Side-chain recognition between a nanobody and an archaeal ribonuclease

The target is a ribonuclease, or possibly one domain of it, from the TACK group of archaea. The site considered here combines helical surfaces with a neighbouring β-strand, and the binder is a nanobody.

Target sequence: MIIAGVDEAGRGAVIGPLVVACVSVRGKYIPKLVSLGVKDSKLLDYDLRFKLANDVRRYAYQIEYKVVDAKTVDKAVYKHKLNRLELTVMAELLNKVKYDIAVIDSPLRDCAKVVSFLSEKVEGRVLAFNYADRKFVTVACASIIAKTIRDGLVEALKEKFGDFGTGYPSDPKTIAFIREHGSEPIPIIRNSWLTVKRLFSVQKTLLDFTVDEKV

Starting nanobody: QVQLVESGGGLAQAGGSLRLSCAASGRTRFALVMAWFRQPPGKEREFVAAGHWFAHKTYYADSVKGRFTISRDNAKNTVYLQMNSLKPEDTAVYYCAAAPYFENYSEGRFDYWGQGTQVTVSS

Predicted starting complex, target first:
């Protein structure tokens, strides 16, 4: 029996790509991946996660991934279709791997919508759960792969554009970078994010009253 | 901030074999795809082969399929090119290249390059 897991990295980021990964594993290797600690990987730094990603590669049956750039993410957000974009990519990856059962880390609270959408587009049995990377080994493997790939892409982007930190709104380096470059057509910033809109919103200002006073 | 060092080049006779190595050092997280390119005398640099760190995917130029094999030793951060059934037209400087992910075989998609190693195949 071959079990696939699907997860993403970077959905919540304001800078950089969204990465979706699919990892399929023969059932006999699941106990080995458990012993390696794949479900406990969220707190690991990049170097330790990268070593664990190498172990995932060693025991996986197939690994597929797709990188979705910030511009493509923005187009989907402006159309209110971000979830559809993610699910479409997940279906694309599942159609490239062999599996009997696929477990999805759901981007939606309503996991039945995820199953319904994917079941129309892929063969095999599809299950979806919230926080599936904590529950299922193959989803944890996909999470590790997606995060490792995104982290490497982010580091390469920093060499080209400067140190924007993690690319998440909670990071002060990320906010500072957006303030410095947000009026420019920088292809790596997700301009559709509320974070960006709030930084450049014009508030009602004393400048309007100052202009009136001089007249 | 990946350094790539090629080795294993040299002279071979037609029909012979050589094995090239490329060791990656520094921030190897940027080298999830490693590839070989070559520049024949008087010609532009061309794609030879690529391997992905995570996927069981390898890619070959048509001119080398069935003769060349790319492989990786992830513990050593090293990629190999086993070149069998060598032909005089395989004479070139061979370059190792690296990228964080693979989109296509264009050299413009690779961020990091080695200095090259000469391969000469005599008839």

All structures and effects on binding are computed, not measured, and may be mistaken. Numbering runs sequentially along each chain and follows no antibody scheme. Each step makes substitutions in the nanobody's binding loops (CDRs) and is compared with the parent, the best design up to that point.

The first step, F30L/F54N in CDR1 and CDR2, gives a poorer predicted binder. Two aromatic rings give way to a smaller hydrocarbon and a polar amide. Neither this variant nor the starting design can be placed reliably on the target, so contacts cannot explain the difference. The starting design remains the parent.

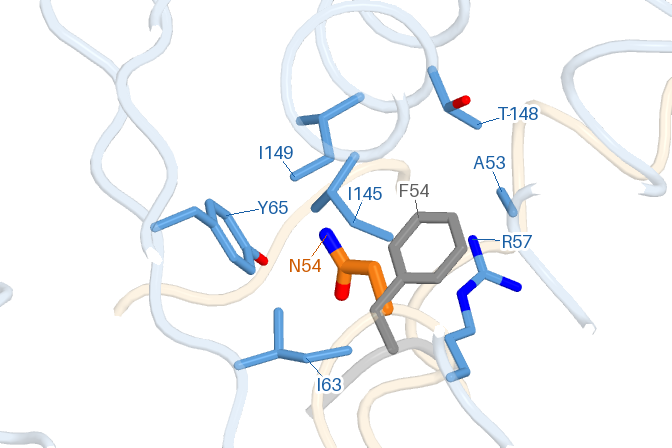
F54N is shown with target residues including Ala53, Ile145 and Ile149, with the old side chain gray, the new one orange and the target's residues blue. Here and below, any dashes link polar atoms that lie close in one sampled model; a bond that most other predictions lack is treated as absent in the text.

W53R/A55G, both in CDR2, comes out behind in the prediction and is set aside. It exchanges a broad ring for a flexible cation and removes a methyl group, which could loosen the loop. The binding geometry is still uncertain, so the cause remains open.

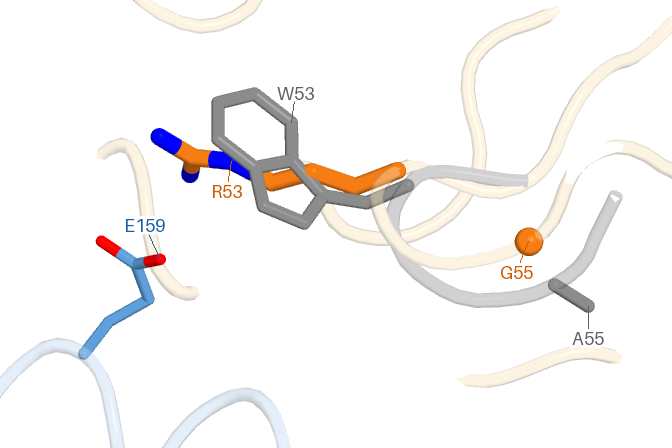
W53R/A55G is shown with target Glu159, the old binder being laid onto the new pose.

H56T/F102H, in CDR2 and CDR3, is predicted to bind far more tightly and becomes the parent. The nanobody now takes up a well-defined position. Its Thr56 rests against target Gln62 and hydrogen bonds to the backbone of target Ile63 through both main chain and side chain. Threonine favors an extended backbone and holds its hydroxyl close to it, which plausibly suits a strand edge. Binder His102 makes no lasting contact, although removing the phenylalanine may also have mattered.

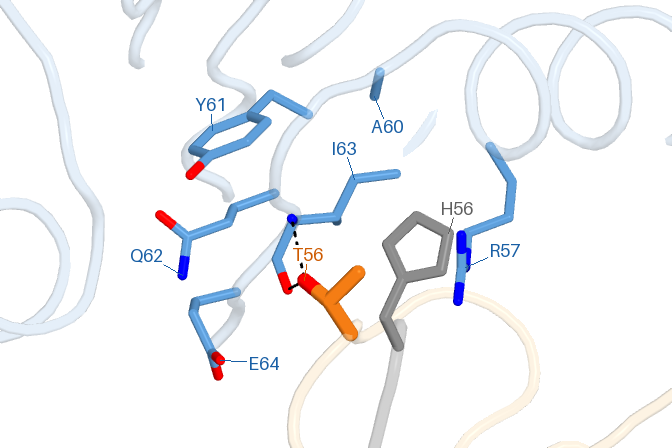
H56T is shown with target Arg57 and the stretch from Ala60 to Glu64.

With A55T/Y101I, in CDR2 and CDR3, predicted binding is much weaker, and the parent stays. In the parent, binder Ala55 and Tyr101 both lie against target Tyr65, and Tyr101 also reaches target Val67. The variant has no dependable placement. Branching at position 55 may crowd the target's ring, or isoleucine may fail to cover the surface that tyrosine covers.

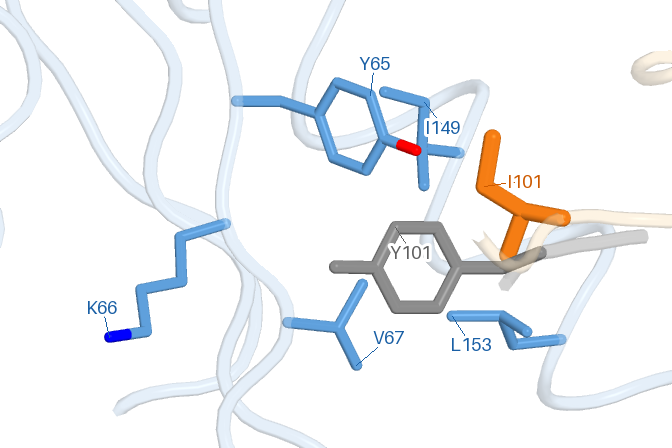
Y101I is shown with target residues including Tyr65, Val67 and Leu153.

The CDR2 pair H52I/F54Q falls far behind in the prediction. The parent's His52 hydrogen bonds to target Tyr65, while its Phe54 sits among target Phe50, Ala53, Ile145, Thr148 and Ile149. Isoleucine cannot make that hydrogen bond, and a glutamine amide is costly to bury in such a largely nonpolar pocket. Either could explain why the variant no longer settles into a clear position.

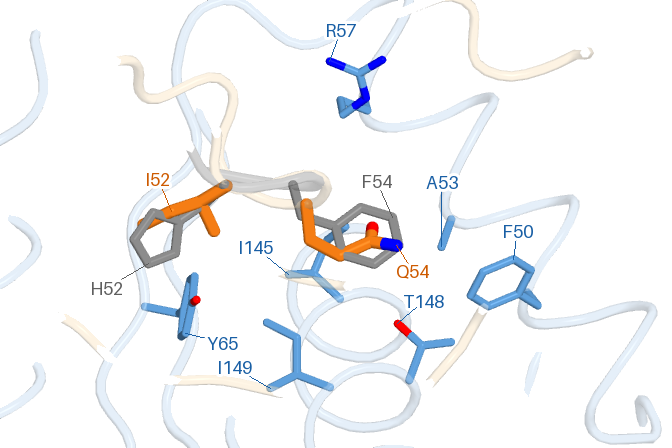
H52I/F54Q is shown with target residues including Phe50, Tyr65, Ile145 and Ile149.

F30K/H52M, in CDR1 and CDR2, is a much poorer predicted binder. It removes the binder ring that leans on target Glu155 and Ala156, along with the histidine that bonds to target Tyr65. Lysine might seem a good partner for the glutamate, but the variant's orientation is too uncertain to show any such pairing.

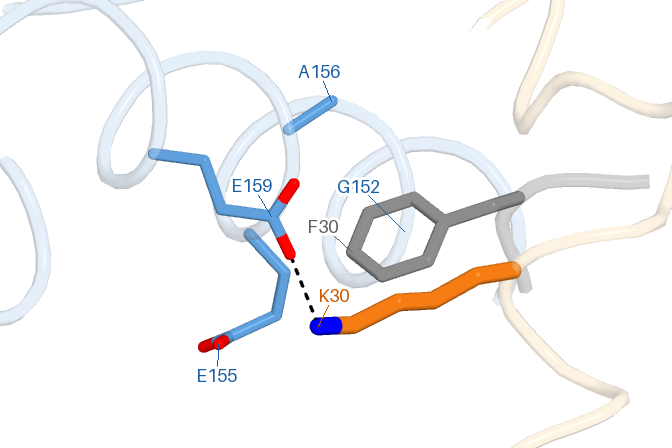
F30K is shown with target Gly152, Glu155, Ala156 and Glu159.

F30W/K57N, in CDR1 and CDR2, leaves predicted binding about the same and is not carried forward. Binder Trp30 keeps the contact with target Ala156 and meets Glu159 in place of Glu155. Whereas binder Lys57 only grazes target Glu64, Asn57 hydrogen bonds to the target's Gln62, Glu64 and Lys96 backbone. The added bonds bring no net gain, perhaps because exposed polar groups are already well served by water.

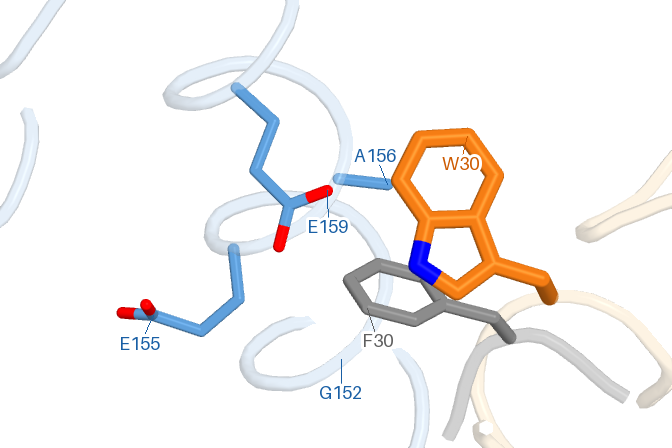
F30W is shown beside target Gly152, Glu155, Ala156 and Glu159.

F30S/E103I, in CDR1 and CDR3, is predicted to bind far more weakly. Binder Ser30 trades the ring's packing for a hydrogen bond to the backbone of target Gly152. Binder Glu103 forms a salt bridge with target Lys66 in the parent, whereas Ile103 finds no stable partner. Contacts gained elsewhere apparently do not make up for losing the ring, the charge pair or both.

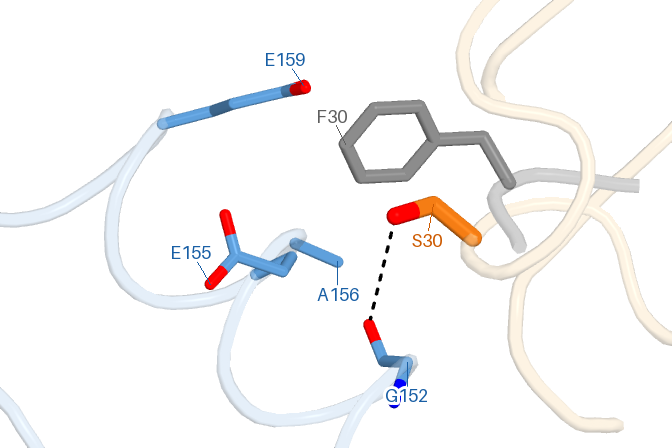
F30S is shown alongside target Gly152, Glu155, Ala156 and Glu159.

F54I/A55G, within CDR2, comes out far behind in the prediction. Binder Ile54 still touches target Ile145, but otherwise meets the strand residues Ile63 and Tyr65. It gives up the rest of the helical pocket and the main-chain hydrogen bond to target Arg57. Binder Gly55 loses the alanine's contact with target Tyr65. Hydrophobicity alone may be insufficient at position 54, though the glycine could share the blame.

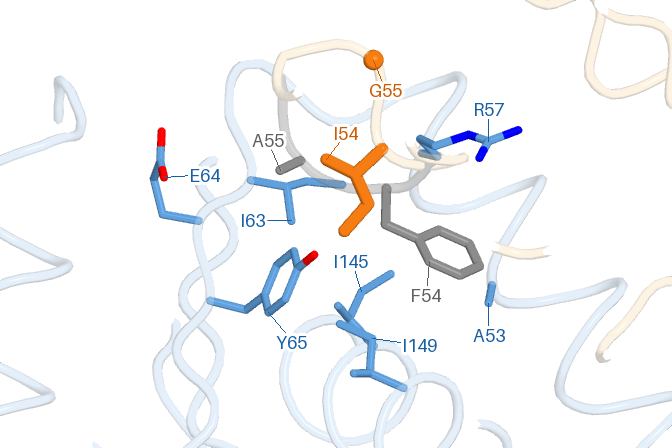
F54I/A55G is shown with target residues including Arg57, Ile63, Tyr65 and Ile145.

W53Q/K57S, also within CDR2, comes out ahead in the prediction, and both substitutions pass into the parent. Binder Trp53 had touched target Phe50 and hydrogen bonded to target Asn54. Gln53 keeps the first contact and bonds through its backbone to target Tyr65, which binder His52 releases. Binder Ser57 hydrogen bonds to target Glu64, and binder Leu32 shifts from target Phe50 to Ile149 and Leu153. The smaller side chains may let the loops seat more comfortably.

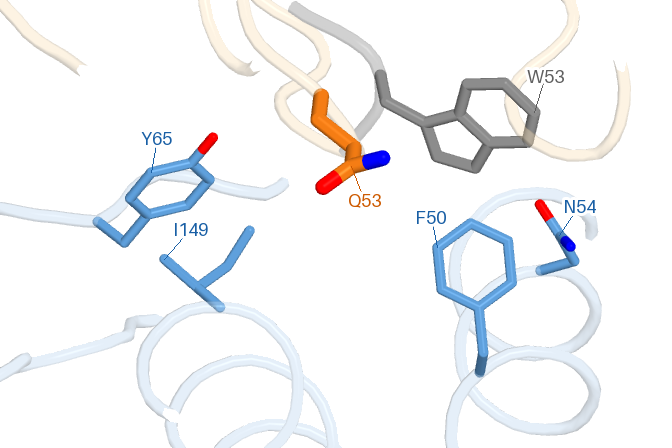
W53Q is shown with target Phe50, Asn54, Tyr65 and Ile149.

For Q53N/Y59W in CDR2, predicted binding is much weaker, so the parent is retained. Shorter by one methylene, binder Asn53 only brushes target Phe50 and Arg57, and the backbone bond to target Tyr65 disappears. Neither ring at binder position 59 engages the target consistently. Lost reach at position 53 is a reasonable explanation, but an indirect effect of the tryptophan cannot be excluded.

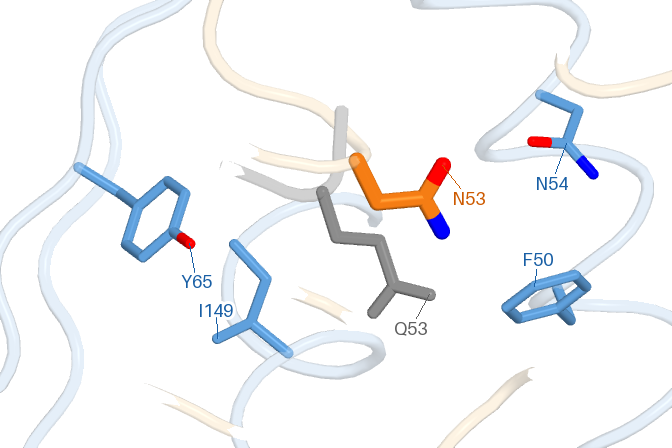
Q53N is shown beside target Phe50, Asn54, Tyr65 and Ile149.

R29H/L32F, in CDR1, yields a better predicted binder and becomes the parent. Binder His29 lies along target Gly152, Glu155 and Ala156, where arginine met only Glu155. Binder Phe32 keeps leucine's contacts with target Ile149 and Leu153, gives up Tyr65, and adds Phe50 and Gly152. Glycine leaves a shallow hollow on a helix, and flat rings may be well shaped to cover it.

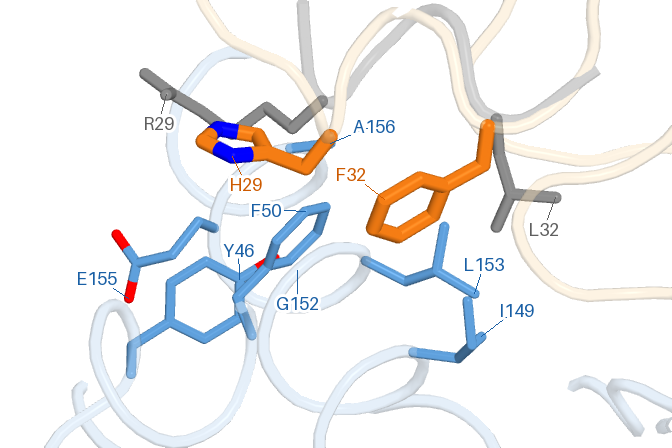
R29H/L32F is shown with target residues including Phe50, Ile149, Gly152 and Ala156.

H29R/H102V, in CDR1 and CDR3, is roughly level with the parent in the prediction and is not adopted. The restored binder Arg29 turns toward target Tyr46 and Phe50 and forms a salt bridge with target Asp47. Binder position 102 has no persistent contact with either side chain. Position 29 thus seems to have alternative ways of fitting, which hints, without proof, that Phe32 mattered more in the preceding step.

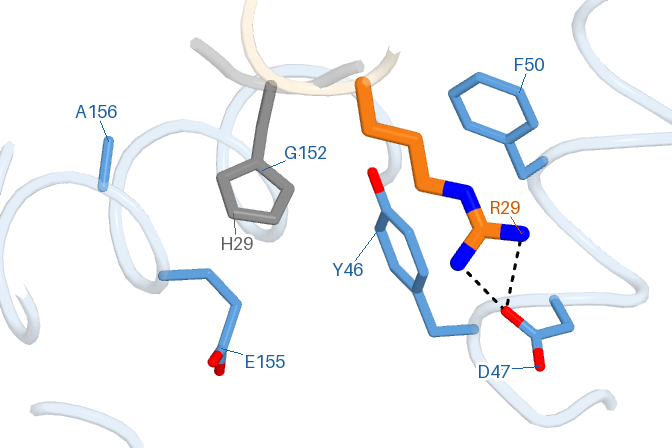
H29R is shown with target Tyr46, Asp47, Phe50, Gly152, Glu155 and Ala156.

A55Q/Y59D, in CDR2, is predicted to bind much more weakly. Binder Gln55 touches target Glu64 as well as Tyr65, but CDR1 loses contacts with target Phe50, Ile149 and Ala156, as though the longer side chain tilts the nanobody. Binder Asp59 loses the tyrosine's glancing contact with target Lys96, and its charge may be unwelcome near target Glu64.

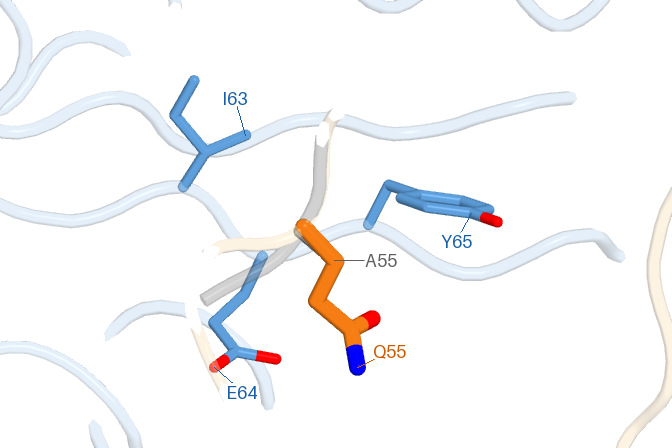
A55Q is shown with target Ile63, Glu64 and Tyr65.

F32Y/Y101R, in CDR1 and CDR3, is a far poorer predicted binder and is not kept. The variant cannot be positioned with confidence. In the parent, binder Phe32 occupies a nonpolar patch, and binder Tyr101 covers target Tyr65, Val67 and Leu153. Bringing a hydroxyl to the first surface and a charge to the second probably carries a desolvation cost, though their shares cannot be separated.

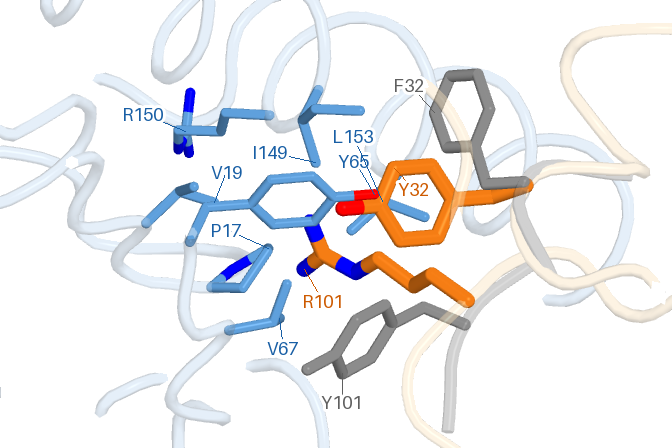
F32Y/Y101R is shown with target residues including Tyr65, Val67, Ile149 and Leu153, the variant being laid onto the parent's pose.

The best design overall carries R29H/L32F/W53Q/H56T/K57S/F102H. It is predicted to bind far more tightly than the start, and its interface is modelled with confidence.

Final nanobody: QVQLVESGGGLAQAGGSLRLSCAASGRTHFAFVMAWFRQPPGKEREFVAAGHQFATSTYYADSVKGRFTISRDNAKNTVYLQMNSLKPEDTAVYYCAAAPYHENYSEGRFDYWGQGTQVTVSS

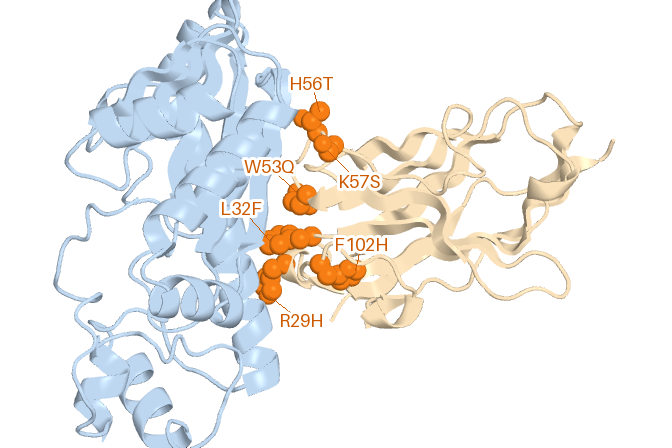
The whole final complex is shown with the target pale blue, the binder pale orange and the side chains that differ from the start as orange spheres.

Because substitutions came in pairs, the preferences of single positions are inferences. On the target's helices, the predictions favor aromatic rings: binder Phe54 in the pocket around target Phe50, Ile145 and Ile149, binder Phe32 over target Gly152 and Leu153, and a ring at binder position 30 beside target Ala156. Binder Gln53 appears long enough to reach target Phe50 and Ile149 without tryptophan's bulk.

Along the target's strand, they favor small residues, with binder Ala55 against target Tyr65, Thr56 bonded to the backbone of target Ile63, and Ser57 bonded to target Glu64. Binder Tyr101 spans strand and helix, while binder Glu103 and Arg27 pair with target Lys66 and Glu159, respectively. Binder positions 29, 57 and 102 seem to allow some variety. The predictions argue against replacing the binder's rings at 30, 54 or 101 with aliphatic or polar side chains, adding a hydroxyl at 32, shortening Gln53, making Ala55 larger or smaller, or removing the charge at 103.